Tuning a minibinder against a DUF6817 protein

The target is a DUF6817 domain-containing protein from Actinomycetes, and the sequence used here may be a single domain of it. The binder is a 67-residue helical miniprotein.

Target sequence: MSATLARWQADPAIQAAGLCHACYGTDGFDVSLMRLDERPVLGALIGQPAEELVYLYGSCDRAAVYPQFRSDGPVIFRDRFTGETHCPSEKDCRAFMELTAANELDVLARDSALAAKHSAGLFRLFKQARGYLSDAAWQACEEQLGSAPWER

Starting binder: PSKNYLELLRIVIKQLVYHKENGEYLGISNEEMIEKLSRIIRNFGKRHGIDDEEVEKMIKFVRTVLR

The site on the target is largely hydrophobic. Its helices supply A16, L19, C20, V41, L42, A44, L45 and I46, along with S2, P12, A13 and Q15, while its loops add C23, S32, L33, M34 and E38. Structures and outcomes here are computed rather than measured, so every verdict on binding is a prediction from a modeled interface.

The starting binder meets this site with two helices. From helix 1, L6, L9, R10 and I13 cover the target's A16, L19 and C20, while Y5 and V17 reach its L45 and L33, respectively. From helix 3, M58, F61, T64 and V65 lie along the target's L45, M34, V41, E38 and L33. Each design below mutates the binder and is compared with the working design, meaning the best one so far.

What does T64Q, near the end of helix 3, do to the interface?

Result: Predicted affinity decreases. Threonine rests against the target's E38 and V41. Glutamine keeps both contacts and adds a hydrogen bond to E38, but the binder's F61 loses touch with target V41. The longer side chain may disturb the neighboring packing by more than its hydrogen bond repays. T64 stays.

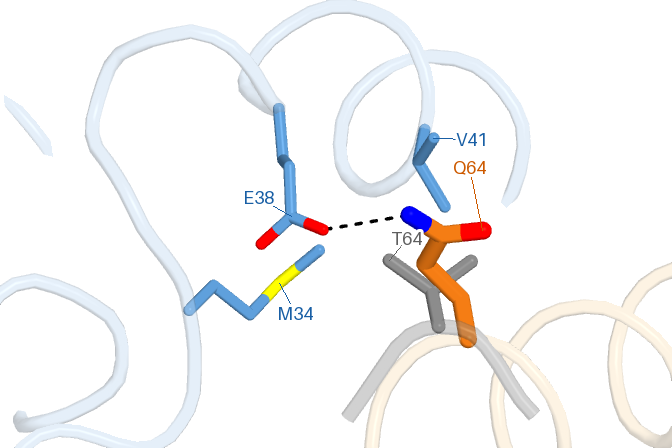
T64Q near target M34, E38 and V41, with the old side chain in gray, the new one in orange and the target's residues in blue. Each close-up shows one of several predicted models, with close polar atoms joined by dashes; a bond that most other predictions lack is treated as absent in the text.

How does an aromatic ring fare at the same position, with T64Y?

Result: The mutation is predicted to be very harmful. No reliable bound arrangement emerges, so there are no new contacts to interpret. Taken with glutamine, this suggests that the spot beside target E38 and V41 has little room for anything larger than threonine.

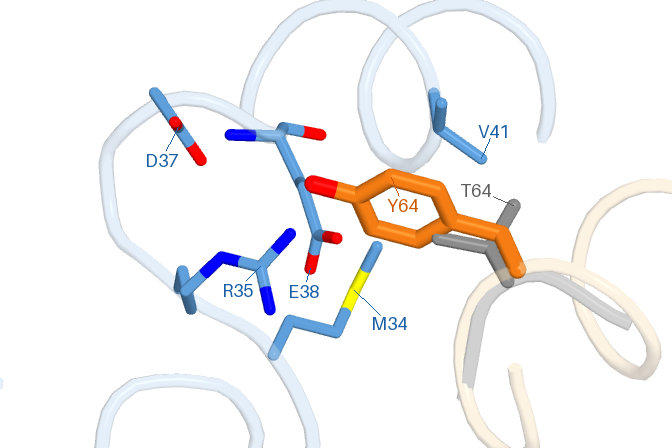
T64Y, laid onto the earlier design's pose, with target M34, R35, D37, E38 and V41.

What happens when K57E reverses a charge on helix 3?

Result: Predicted affinity is lower. Lysine only grazes the target's A44 and L45. In the variant, the binder sits differently, with glutamate hydrogen bonding to target S2 and touching A3. These contacts belong to another, less favored arrangement, so they cannot be read as additions to the original interface. K57 is kept.

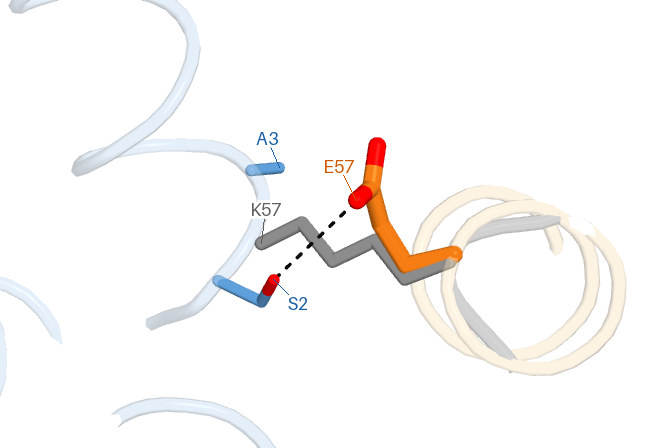
K57E with target S2 and A3, the old binder laid onto the new pose.

How does V17Q, a polar substitution on helix 1, compare?

Result: Predicted affinity increases greatly, and this becomes the working design. Valine and glutamine both contact the target's L33, so the contacts alone do not explain the gain. Perhaps a longer side chain with a polar tip suits this loop, meeting the leucine with its carbons while its end stays in water.

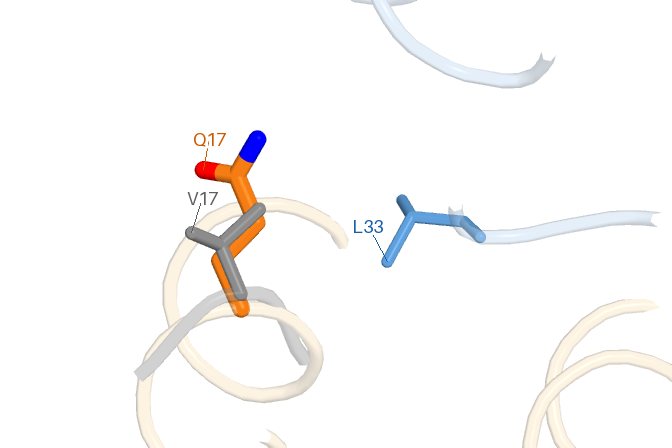
V17Q beside target L33.

What comes of making R10E and H19F together on helix 1?

Result: The pair is predicted to be beneficial, and both mutations are carried forward. Glutamate lies against target L19, as arginine did, and the binder's I13 picks up a contact with target C20. Binder position 19 has no consistent contact with the target as either histidine or phenylalanine. The gain could come from the charge reversal, an indirect effect of the new ring, or both.

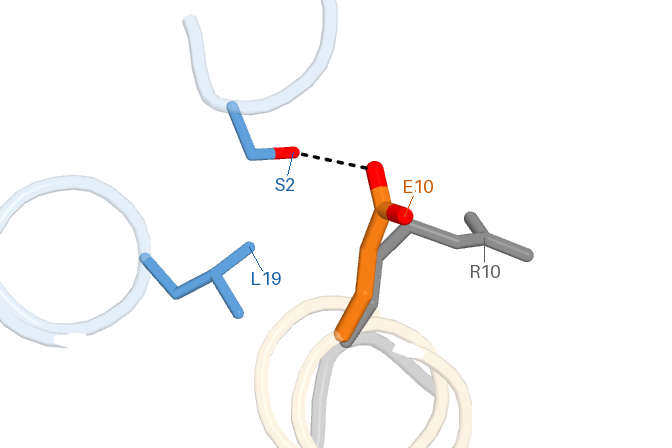
R10E with target S2 and L19.

What if E10V puts a hydrophobic residue in place of that glutamate?

Result: Predicted affinity decreases sharply. Valine still touches target L19, but contacts fall away along helix 1: the binder's L6 leaves target A16, I13 leaves C20, and K20 leaves L33. Valine is branched close to the backbone and is a poorer helix former, so it may change how the whole helix sits. Losing the charge may matter too. E10 stays.

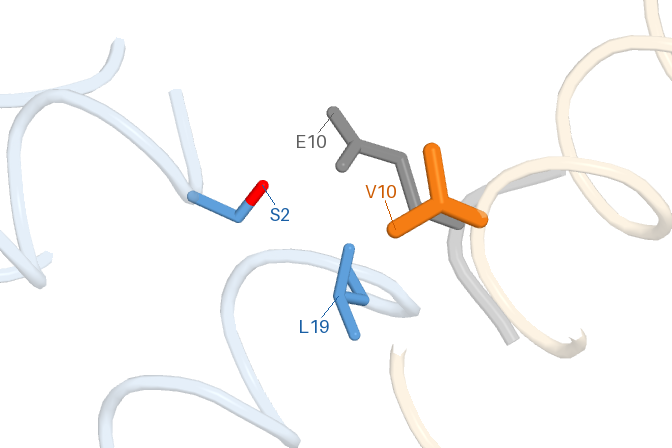
E10V with target S2 and L19.

What is the effect of P1M at the binder's N-terminus?

Result: It is predicted to be neutral. Proline brushes the target's P12, A16 and I46, whereas methionine settles more fully against A16 and I46. A chain end is often mobile, which may be why the extra packing counts for so little. The working design keeps proline.

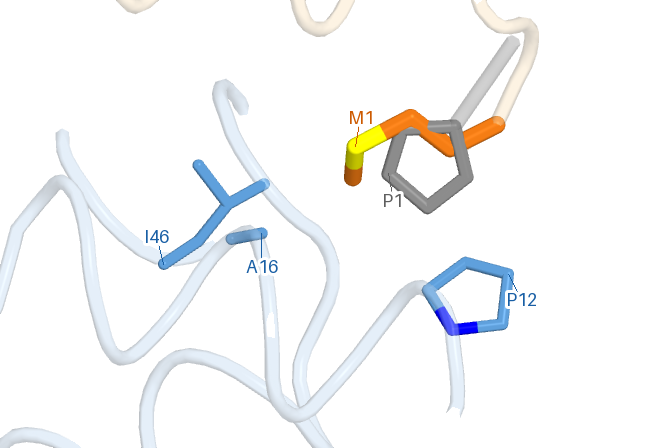
P1M with target P12, A16 and I46.

How does the binder respond to two smaller side chains, L6G and T64A?

Result: Predicted affinity is far lower. Leucine covers target A16 and L19, while glycine hardly reaches L19. Alanine keeps target V41 but gives up E38, and the binder's L9 and I13 both lose target C20. New contacts, including a hydrogen bond from binder K20 to the backbone of target L33, do not compensate. Glycine removes hydrophobic surface and tends to destabilize helices, making it a plausible cause, but the two mutations cannot be separated. Neither is kept.

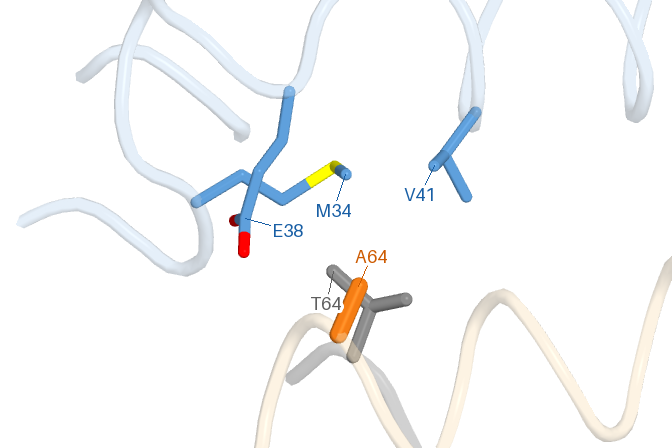
T64A with target M34, E38 and V41.

Does side-chain shape matter in the middle of helix 1, as in I13L?

Result: Predicted affinity is about the same. Isoleucine contacts target C20, while leucine turns to L19. The binder's Y5 gains packing with target L45, but L9 loses C20 and Q17 loses L33. Either isomer seems able to serve this hydrophobic patch, and I13 remains.

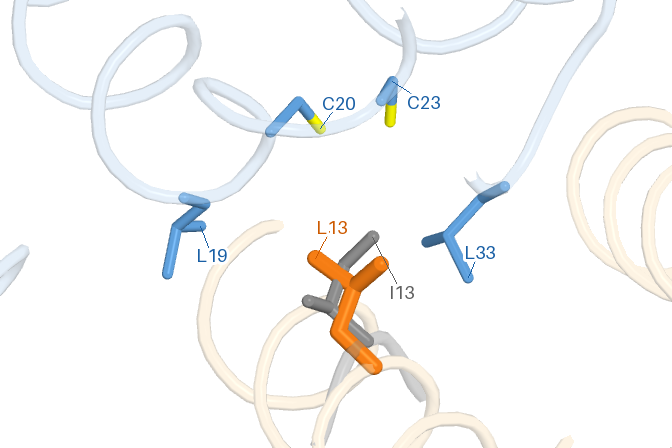
I13L with target L19, C20, C23 and L33.

What about a leucine on each contacting helix, E10L and V65L?

Result: Together they are predicted to be strongly deleterious. L10 still meets target L19, and L65 extends valine's contact with target L33 to include M34. The binder's F61 also gains target L42. However, target E38 loses both its contact with binder T64 and its salt bridge with binder R67. The larger residue at 65 may displace the end of helix 3, though this is also another design with a hydrophobic residue at 10. Either mutation could be responsible, and both are dropped.

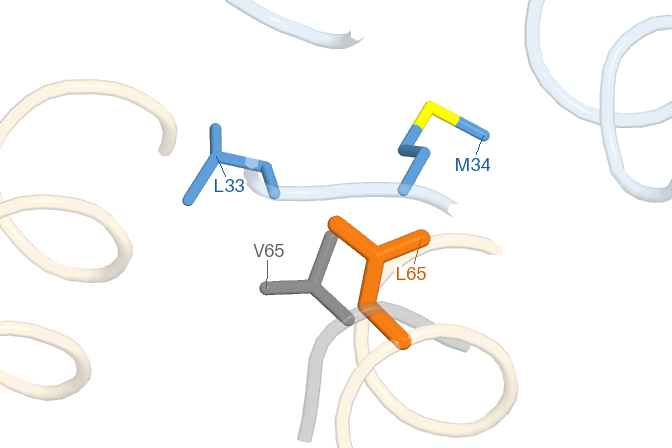
V65L with target L33 and M34.

How do L9F on helix 1 and R67K at the C-terminus perform as a pair?

Result: Predicted affinity decreases by a wide margin. Phenylalanine retains leucine's contacts with target L19, C20 and L45 and adds I46, but the binder's I13 loses C20. Lysine, like arginine, forms a salt bridge with target E38 and sits near the like-charged R35. Crowding by the ring is a reasonable guess, although neither mutation is tested alone. L9 and R67 stay.

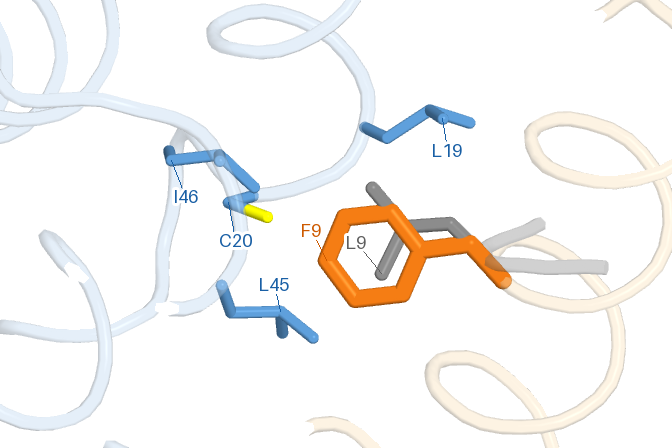
L9F with target L19, C20, L45 and I46.

What does Q17Y change beside the target's loop?

Result: The swap is predicted to be harmless, with no real gain. Tyrosine contacts target L33 just as glutamine does. Both are longer than the original valine and end in a polar group, which fits the idea that reach and a water-compatible tip are useful here. Q17 is retained.

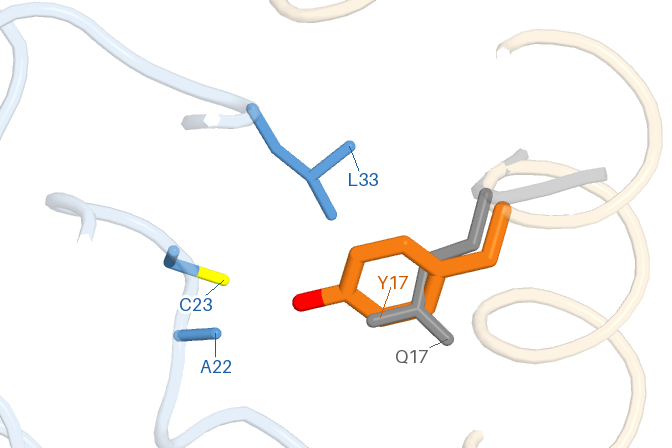
Q17Y with target A22, C23 and L33.

What happens when F61V replaces a ring on helix 3 with a small branched side chain?

Result: Predicted affinity is much lower. In the working design, phenylalanine spans the target's C23, M34, V41 and L45. Valine reaches only L45, and a new contact between binder I13 and target L33 does not make up the difference. The ring appears to fill a hydrophobic space between the target's loop and helix that valine leaves empty. F61 stays.

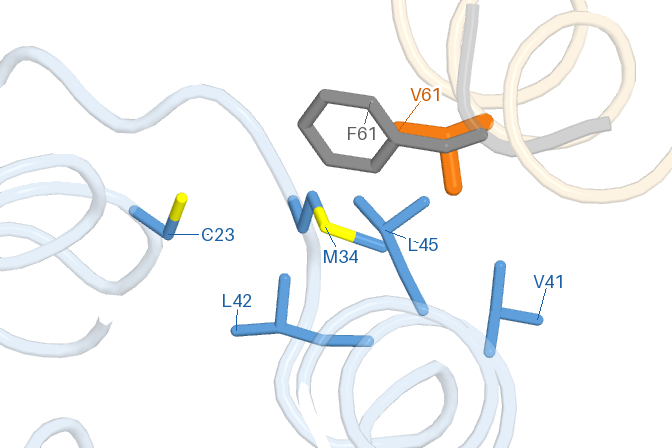
F61V with target C23, M34, V41, L42 and L45.

Does the length of the acid at position 10 matter, as in E10D?

Result: The change is predicted to be neutral. Aspartate keeps the contact with target L19. Since both acids do equally well and valine does poorly, charge or polarity seems more important than length, although no salt bridge is seen to explain it. The working design keeps E10.

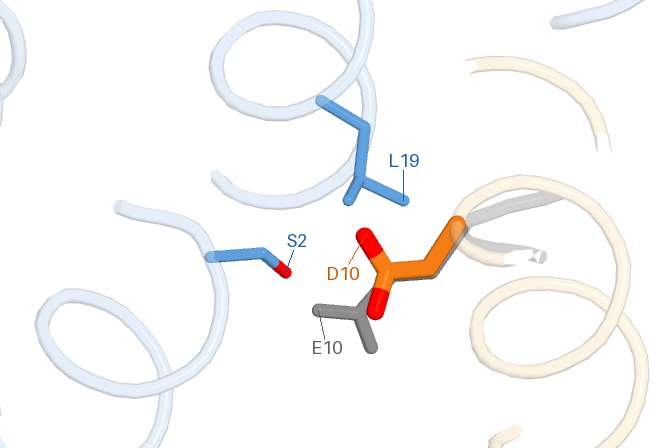
E10D with target S2 and L19.

What follows when Y5F removes a hydroxyl early in helix 1?

Result: Predicted affinity increases, and Y5F joins the working design. Tyrosine hydrogen bonds to the backbone of target L45, whereas phenylalanine makes a hydrophobic contact with that residue. Nearby, the binder's P1 gains target P12, L6 gains Q15 and L9 gains A16, while L9 loses L45 and F61 loses V41. Without a hydroxyl to satisfy, the ring may let the start of the helix settle more comfortably.

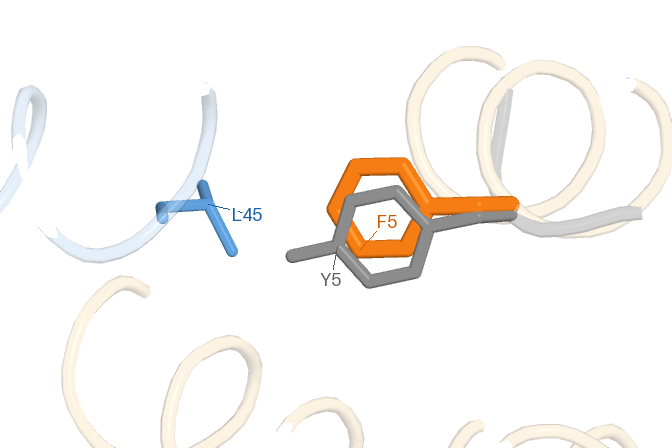
Y5F beside target L45.

How do valines at the N-terminus and on helix 1, P1V and K20V, fare?

Result: Predicted affinity hardly moves. Proline rests on target P12, while valine only skims P12 and I46. At binder position 20, valine touches target L33 as lysine does. The binder's F61 gains target C23 and R67 gains R35, with no net benefit. Both mutated positions appear tolerant, unless their effects cancel, and neither mutation is adopted.

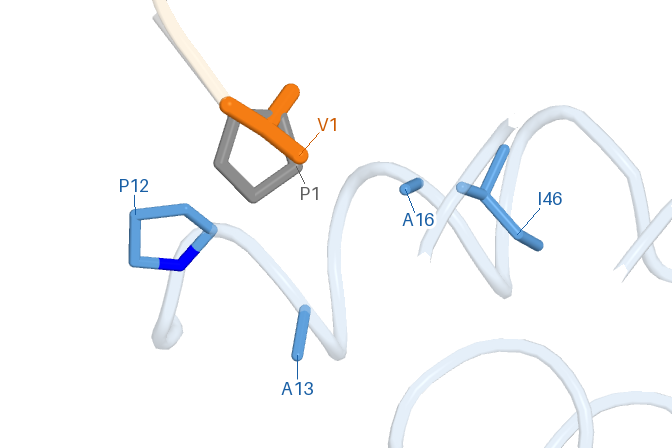
P1V with target P12, A13, A16 and I46.

What does an uncharged polar residue do on helix 3, with K57N?

Result: It is predicted to be neutral. Lysine now lies against target A44 and L45, and asparagine keeps those contacts while adding a hydrogen bond to the backbone of A44. The binder's K60, F61 and R67 gain target V41, C23 and R35, respectively. A positive charge seems unnecessary here, even though the earlier negative one was unfavorable. K57 stays.

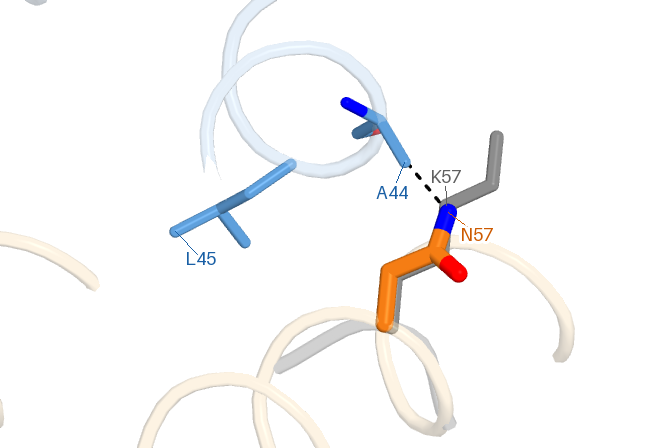
K57N with target A44 and L45.

The best design overall carries Y5F, R10E, V17Q and H19F. Its predicted affinity is far higher than that of the starting binder, and its interface is modeled with confidence.

Final binder: PSKNFLELLEIVIKQLQYFKENGEYLGISNEEMIEKLSRIIRNFGKRHGIDDEEVEKMIKFVRTVLR

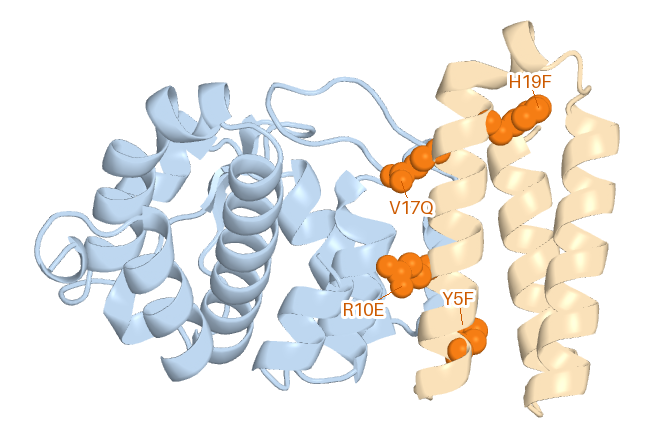
The final complex, with the target in pale blue, the binder in pale orange and the side chains that differ from the start as orange spheres.

For this target, the predictions favor a hydrophobic core shared between two binder helices. On helix 1, that means phenylalanine at 5 against target L45, leucines at 6 and 9 over target A16, L19 and C20, and isoleucine or leucine at 13. On helix 3, it means the large ring of F61 among target M34, L42 and L45, flanked by M58, T64 and V65. Around that core, they favor an acid at binder position 10 and glutamine or tyrosine at 17, next to target L33. The binder's F19 arrives only with E10, so its own contribution is unknown. Binder positions 1 and 20 look forgiving, and 57 accepts lysine or asparagine.

The predictions argue against valine at binder positions 10, 17 and 61, glutamate at 57, and larger side chains at 64. The pairs L6G with T64A, E10L with V65L, and L9F with R67K are also best avoided, though the blame within each is unresolved. An extra hydrogen bond or contact does not by itself raise predicted affinity here, so judge each mutation by what happens to the packing around it as well.